# A nanobody against the strands of a bacterial sporulation protein

The site on this bacterial sporulation protein posed a problem of mixed chemistry. Its short strands and neighbouring loops placed greasy side chains among lysines, arginine and glutamate, so a binder had to cover hydrocarbon while leaving charges solvated and finding partners for any backbone groups it buried.

Target sequence: MNNCFTQTVSEICGLEATTLITGYKYSVYNGHAVVVEGHKGIAVYNDCNVCFSLKKGKLAVKGSSLSVRCLEKDFAVIVGNIASVAVDNG

Starting nanobody (VHH, 121 residues): QVQLVETGGGLVQPGGSLRLSCAASGFISSILLIGWARQVPGKGLEWVSYIYRSGSTYYQDSVKGRFTISRDNAKSTVYLQMNSLKPEDTAVYYCATILLDYRYGTYRPSWGQGTQVTVSS

Folding the sequences together gives this model.
């Protein structure tokens, strides 16, 4: 089932645990890495912009010297100098 | 290390169809995904469709239901069947990969020469 973090956030936010698991999530580490879970594919990839399609909208990781350390159909790790992460709800 | 050769572009009327082909050679074991990106005049380069090594596929929303990506059994050739073409599909289409750069442990894009697709009456 879901980990403790997912269950706790569900209860606070009124979300079902499966929504948090099946949606998307991003985590930013130390201004130098972004982990993206639940994306629907990479849409743009250059040195300053790595953009992913989501179920609704897009997630853009912007910065400099960006590269992709890991890329799977629904998981990615972007490294570099992270300036912003933004979600556009389509 | 990976060479990509695309064919199949051309001029077509709105509503028409084209099939793009891409042959990959070289260190193809480093390829994570292969497919197509396009450069629309006045816009940046955007990924249109691709297939992962696993067989999972991606389609840009604007082409879903109109474009179909496939690969042959040899896994060295990838096709993009483009149906119901619109003027806004006019672009240079590049066969494109994301491949593992073993020196840095990162995935980076690699591109072919590009083939022009023009949709116009």
């Amino acid at each position: 089932m879901n980990n403790c973090f997912t269950q706790t956030v569900s209860e606070i936010c009124g979300l079902e645990a499966t929504t948090l698991i099946t949606g998307y999530k991003y985590s930013v580490y130390n201004g130098h890495a972004v982990v993206v879970e639940g994306h629907k594919g990479i849409a743009v990839y250059n040195d300053c912009n790595v953009c992913f399609s989501l179920k609704k909208g897009k997630l853009a990781v912007k910065g400099s010297s960006l590269s992709v350390r890991c890329l799977e159909k629904d998981f990615a790790v972007i490294v570099g100098n992270i300036a912003s992460v933004a979600v556009d709800n389509g | 290390q990976v060479q990509l050769v695309e064919t199949g572009g051309g001029l077509v009327q709105p509503g028409g169809s084209l099939r793009l082909s891409c042959a990959a050679s070289g260190f193809i074991s480093s390829i994570l995904l292969i497919g197509w990106a396009r450069q629309v005049p006045g816009k940046g380069l955007e990924w249109v469709s691709y297939i992962y090594r696993s067989g999972s596929t991606y389609y840009q929303d604007s082409v879903k239901g109109r474009f179909t990506i496939s690969r042959d059994n040899a896994k060295s050739t990838v096709y993009l069947q483009m149906n119901s073409l619109k003027p806004e599909d006019t672009a240079v289409y590049y066969c494109a990969t994301i491949l593992l750069d073993y020196r840095y442990g990162t995935y980076r894009p690699s591109w072919g020469q590009g083939t022009q697709v023009t949709v116009s009456s």

Residues were numbered sequentially along each chain, without an antibody numbering scheme. All structures and binding effects described here were computed, and none was measured. Each mutant carried one substitution in the nanobody and was compared with the parent, meaning the best design up to that point.

## The CDR2 and CDR3 contact surfaces

For Tyr58→Arg, predicted binding deteriorated sharply relative to the parent. In CDR2, Tyr58 had rested against target Lys40 and Gly41 and hydrogen-bonded to Ser53. The mutant could not be placed on the target with confidence. A flat ring can lie close over a glycine, and the flexible arginine probably lost that fit while bringing positive charge near a lysine.

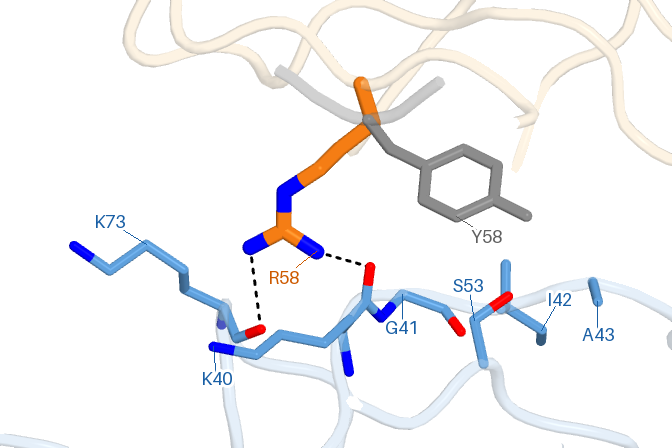
Tyr58→Arg near target Lys40, Gly41 and Ser53, with the old side chain gray, the new one orange and target residues blue. Here and below, any dashes link polar atoms that lie close in one sampled model; the text counts only contacts that most of the models share.

Pro109→Val amounted to a large downgrade in predicted binding. This CDR3 proline had leaned against target Tyr45, and no reliable complex emerged with valine. The two are similar in size, so the loss may have reflected proline's ring, which both restrains the backbone and sits well against an aromatic face.

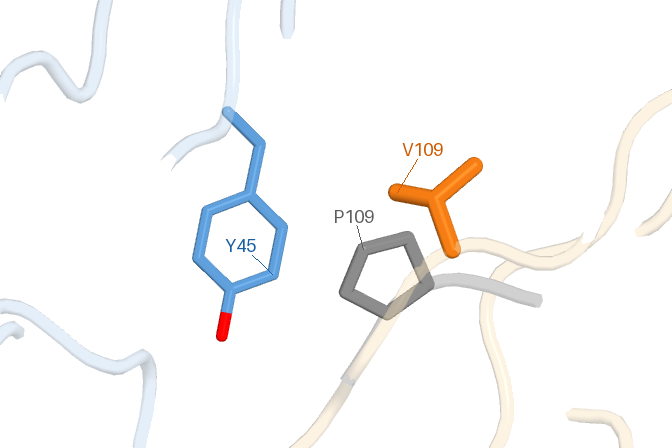
Pro109→Val beside target Tyr45.

The calculation placed Ile98→Arg far below the parent. Ile98, in CDR3, had contacted target Ile42 and Leu71, whereas the mutant's binding geometry was uncertain. A long, charged side chain was presumably a poor match for a space between aliphatic residues, where it would have to give up water without finding a countercharge.

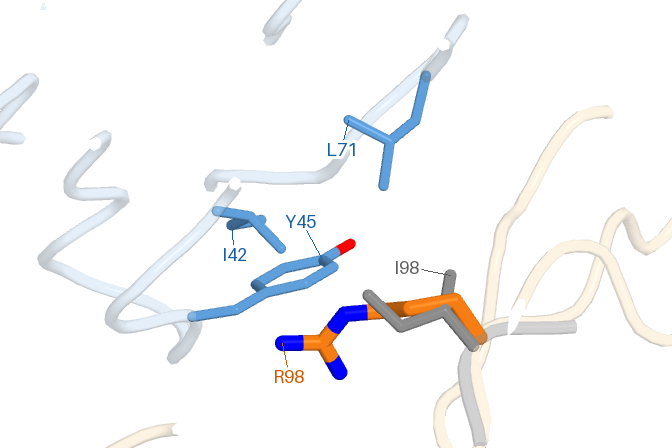
Ile98→Arg laid onto the earlier design's pose, with target Ile42, Tyr45 and Leu71.

In the Tyr107→Met mutant, modelled recognition of the target was much poorer. Tyr107 of CDR3 had lain along target Val68, Arg69 and Cys70, and its backbone had hydrogen-bonded to Tyr45 and to the backbone of Val68. Methionine could in principle keep those bonds, yet gave no dependable pose. This suggested that the tyrosine side chain helped hold the segment in place.

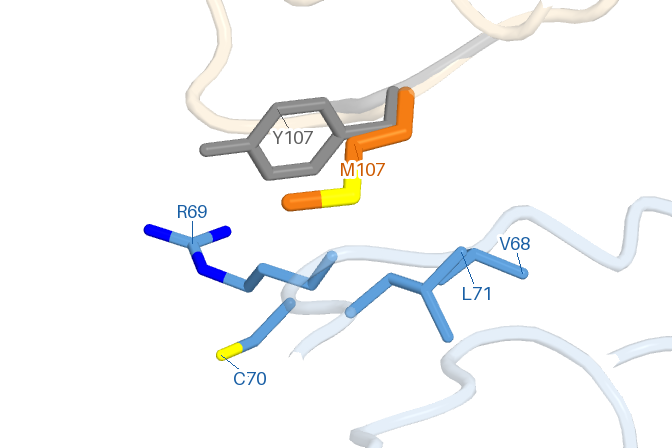
Tyr107→Met beside target Val68, Arg69, Cys70 and Leu71.

With Tyr52→Leu, predicted recognition fell far short of the parent's. The CDR2 tyrosine had lain against target Lys73, and the leucine mutant had no well-defined placement. An aromatic face can accommodate both the hydrocarbon stem and the charged tip of a lysine, and the shorter, aliphatic leucine probably offered too little of that kind of surface.

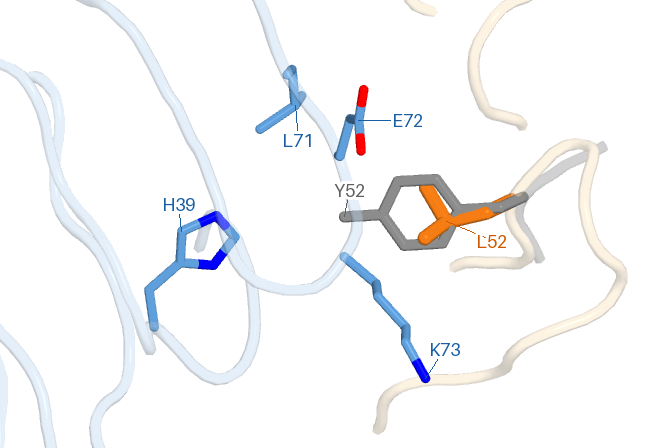
Tyr52→Leu laid onto the earlier design's pose, with target Leu71, Glu72 and Lys73.

Incorporating Ile98→Met reduced predicted affinity, though less severely than arginine had. The isoleucine's contacts with target Ile42 and Leu71 again gave way to an uncertain complex. Methionine preserved hydrophobicity, so the compact, branched shape of isoleucine seemed to matter as well.

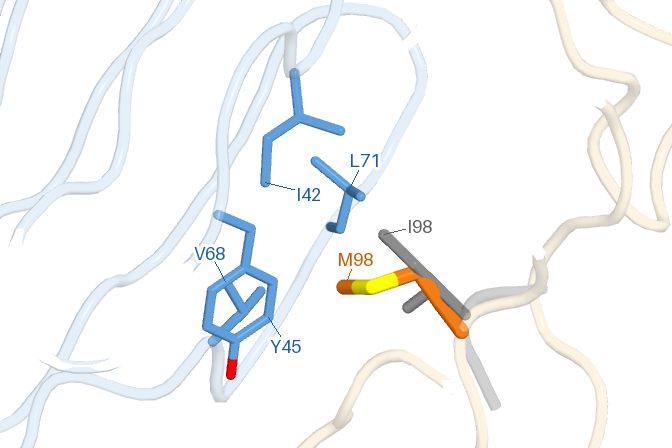
Ile98→Met among target Ile42, Tyr45, Val68 and Leu71.

## The CDR3 segment beside target Arg69

For Thr106→Ser, predicted binding stayed about level with the parent. Threonine had fitted against target Ser67, Val68 and Arg69, while serine, a methyl group smaller, only grazed them. That extra contact apparently contributed little. With no gain from the substitution, the parent kept Thr106.

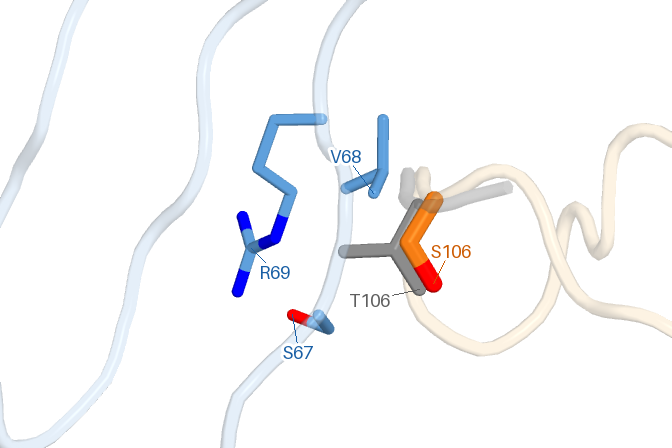
Thr106→Ser alongside target Ser67, Val68 and Arg69.

Gly105→Arg counted as an essentially neutral substitution for predicted binding. The backbone at this nanobody position hydrogen-bonded to target Arg69 both before and after. Arginine added no contact of its own, which suggested that its side chain could stay in solvent, clear of the like charge. It was not carried forward.

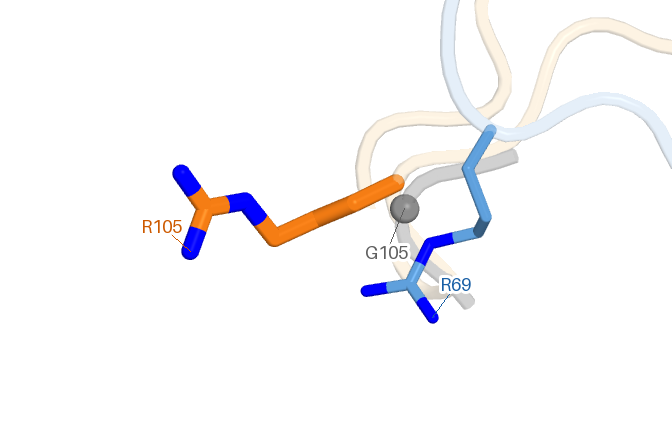
Gly105→Arg near target Arg69.

## Around target Ile42 and the adjacent strands

Tyr50→Met came out far below the parent in the prediction. Tyr50 of CDR2 had both covered target Ile42 and hydrogen-bonded to its backbone. The mutant yielded no trustworthy complex. Methionine has neither the ring nor the hydroxyl, and this comparison could not separate the cost of losing each.

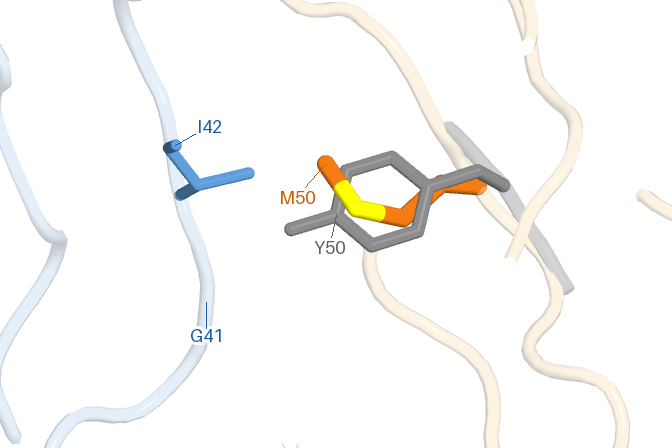
Tyr50→Met laid onto the earlier design's pose, with target Gly41 and Ile42.

In the Ile98→Phe mutant, computed recognition was poorer. Where isoleucine had nestled against target Ile42 and Leu71, phenylalanine left the binding geometry unresolved. A rigid ring may have been too bulky here, in keeping with a position that selected for shape as well as hydrophobicity.

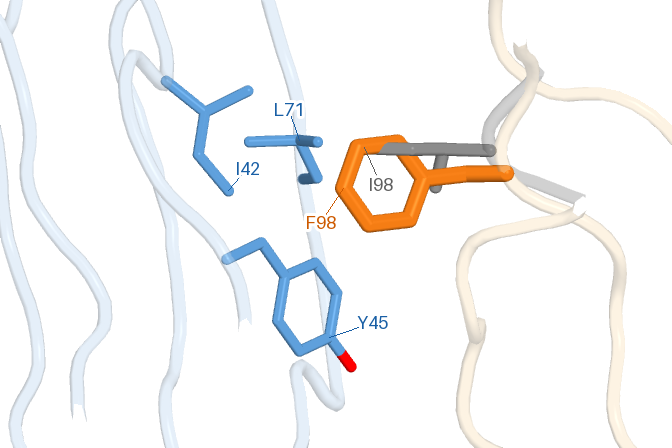
Ile98→Phe laid onto the earlier design's pose, with target Ile42, Tyr45 and Leu71.

With Tyr58→His, predicted recognition was weaker than in the parent, although the loss was smaller than with arginine. No convincing pose replaced the tyrosine's contacts with target Lys40, Gly41 and Ser53. Histidine's flat ring may have preserved some of the fit, but it probably lacked the reach of the phenolic hydroxyl toward Ser53.

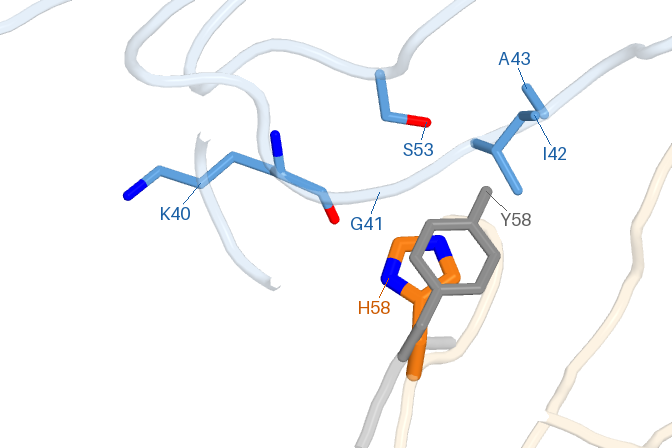
Tyr58→His near target Lys40, Gly41 and Ser53.

Incorporating Tyr107→Phe lowered predicted affinity, less steeply than methionine had. The arrangement along target Val68, Arg69 and Cys70 could not be confidently reproduced. Keeping the ring appeared to help, yet the hydroxyl evidently mattered too. The parent's contacts did not explain why, since the hydrogen bonds from this residue to the target used its backbone.

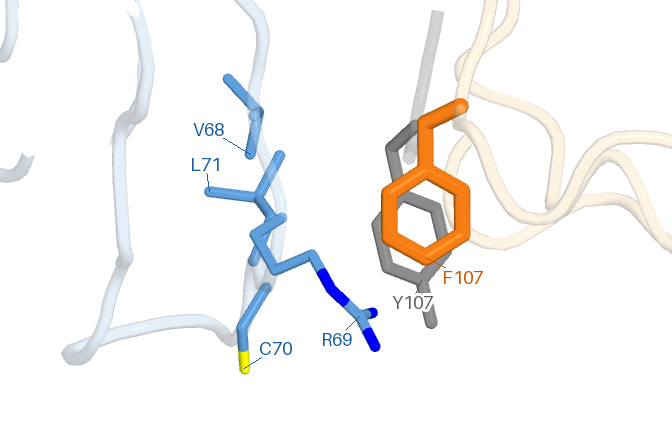
Tyr107→Phe laid onto the earlier design's pose, with target Val68, Arg69, Cys70 and Leu71.

## CDR1 and the near end of CDR3

For Leu99→Gln, predicted binding improved, and this mutant became the parent. Neither side chain at this CDR3 position touched the target consistently, so the contacts did not account for the gain. A polar amide might have suited the local environment or the loop's conformation better than leucine, but that remained conjecture.

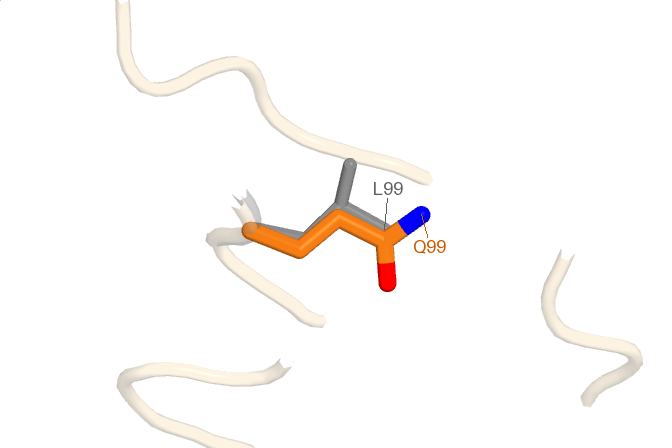
Leu99→Gln, with no target residue close enough to be drawn.

Leu33→Phe, made in the new Gln99 parent, was a major downgrade in predicted binding. The CDR1 leucine had only brushed target Leu71, whereas phenylalanine pressed against Ile42. The added hydrophobic contact therefore brought no net benefit. One possible reason was crowding of a patch that nanobody Tyr50 and Ile98 already bordered.

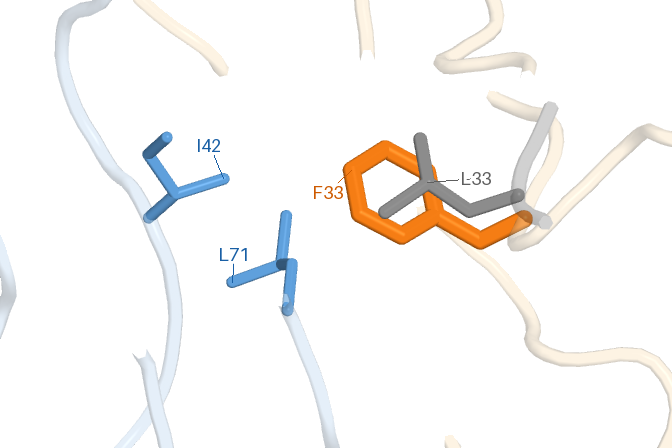
Leu33→Phe near target Ile42 and Leu71.

The calculation put Leu32→Met below the parent. Leucine at this CDR1 position had sat against target Leu71, but methionine made only glancing contact with it. Nanobody Ile98 gained a contact with target Tyr45, without rescuing the result. The branched leucine probably covered Leu71 more effectively than a slender, flexible chain could.

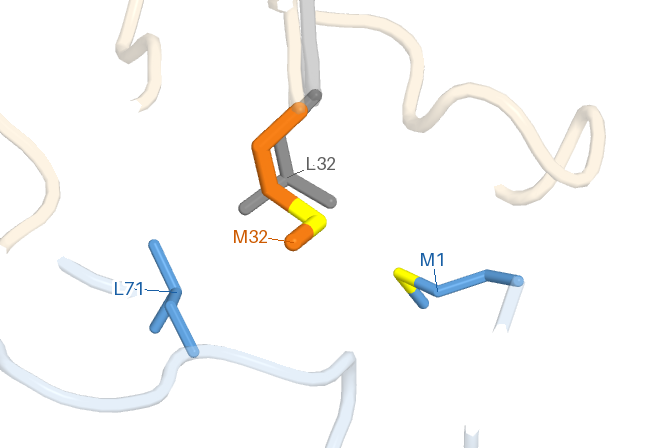
Leu32→Met near target Met1 and Leu71.

## CDR2 and the Ile42–Leu71 patch

In the Tyr50→Pro mutant, modelled recognition was far poorer, and no credible pose was obtained. Like methionine, proline could not reproduce the tyrosine's ring contact with target Ile42 or the hydrogen bond to its backbone. It also removed a backbone NH, which may have disturbed the nanobody's own strand.

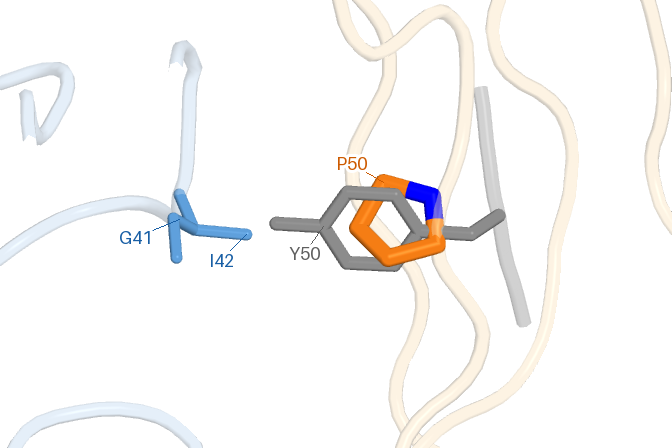
Tyr50→Pro near target Gly41 and Ile42.

With Ile98→Phe, this time in the Gln99 background, predicted recognition was far below the parent's. Isoleucine in this parent contacted target Leu71, while phenylalanine reached Ile42, Tyr45 and Val68 as well. Elsewhere, nanobody Tyr52 gained contact with Leu71, and Thr106 exchanged its packing against Ser67 for a hydrogen bond. However, nanobody Tyr50 lost its packing with Ile42, and the Tyr107 backbone lost its bond to Tyr45. The ring seemed to win its own contacts at the expense of more valuable neighbouring ones.

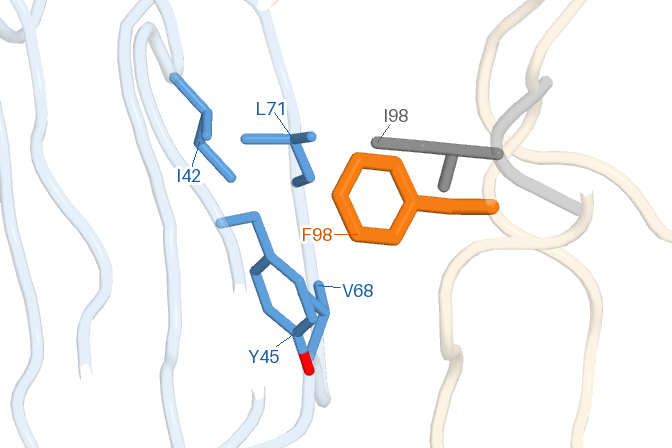
Ile98→Phe among target Ile42, Tyr45, Val68 and Leu71.

Incorporating Tyr58→Gln greatly reduced predicted affinity. The tyrosine's fit over target Lys40 and Gly41 and its bond to Ser53 were succeeded by an ill-defined complex. Arginine, histidine and glutamine can all form hydrogen bonds, so that ability alone was insufficient. The position seemed to need a broad ring with a polar group at the proper distance.

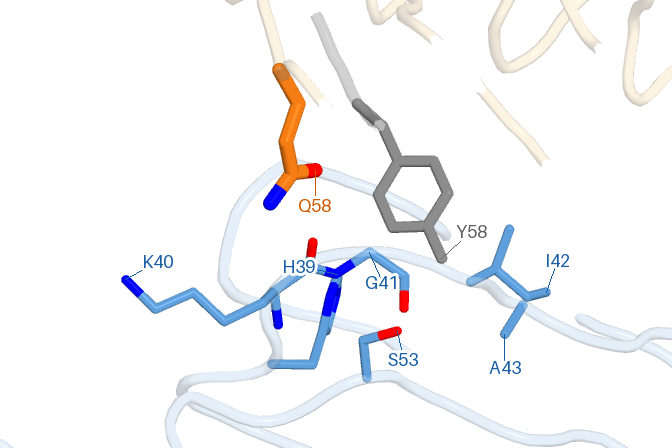
Tyr58→Gln near target Lys40, Gly41 and Ser53.

For Tyr52→Trp, predicted binding improved over the parent, and the substitution was kept. Tyrosine had contacted target Lys73, whereas tryptophan retained that contact and extended across Leu71 and Glu72. Together with the loss seen for leucine, this suggested that the position rewarded a large aromatic surface, able to cover the target's leucine and the hydrocarbon parts of its charged neighbours.

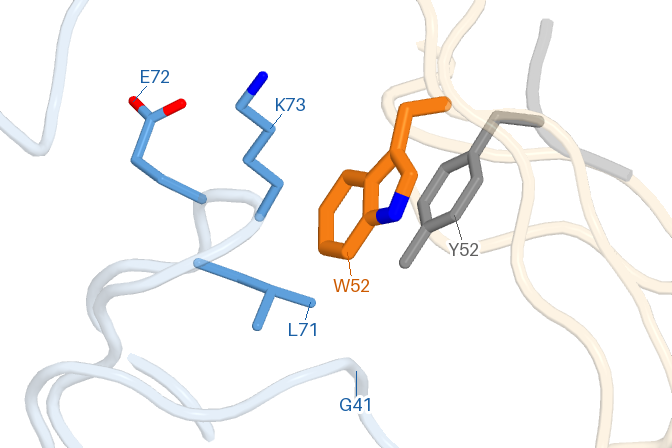
Tyr52→Trp near target Leu71, Glu72 and Lys73.

## The resulting design and the target's preferences

The best design overall carried Tyr52→Trp/Leu99→Gln. Its predicted binding was far better than that of the starting nanobody, although the modelled interface was only moderately confident.

Final sequence: QVQLVETGGGLVQPGGSLRLSCAASGFISSILLIGWARQVPGKGLEWVSYIWRSGSTYYQDSVKGRFTISRDNAKSTVYLQMNSLKPEDTAVYYCATIQLDYRYGTYRPSWGQGTQVTVSS

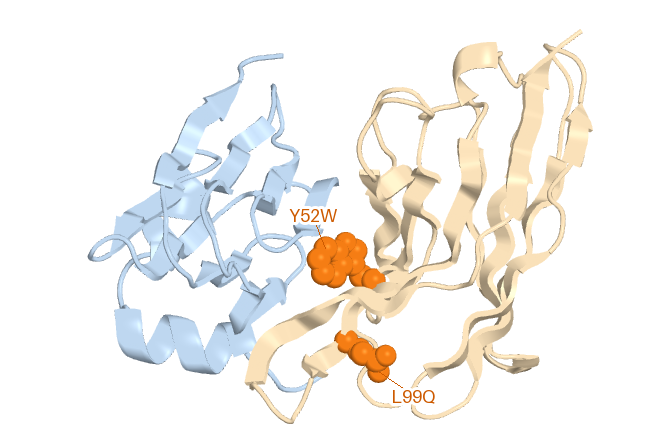
The whole final complex, with the target pale blue, the binder pale orange and the side chains that differ from the start shown as orange spheres.

The predictions favoured aromatic side chains across CDR2: Tyr50 to cover target Ile42 and bond to its backbone, Tyr58 to lie over Gly41 and reach Ser53, and Trp52 to span Leu71 through Lys73. Around target Ile42 and Leu71 they favoured branched aliphatic residues, with nanobody Ile98 touching both and Leu32 covering Leu71. Framework Trp47, which was never varied, added contact and a backbone hydrogen bond with target Ala43.

In CDR3, the predictions favoured a complete tyrosine at 107, with its backbone bonded to target Val68 and Tyr45, and Pro109 against Tyr45. Nanobody positions 105 and 106 tolerated the substitutions tried, and glutamine was preferred to leucine at 99 for reasons the contacts left open.

The changes to avoid, according to these predictions, were replacing the interface tyrosines with smaller or non-aromatic residues, exchanging Pro109 for valine, putting charge at 98, using flexible methionine at 32 or 98, and placing a bulky ring at 33 or 98. A larger ring helped at 52, where it extended an existing contact, but was disfavoured at the two positions where it reached toward target Ile42.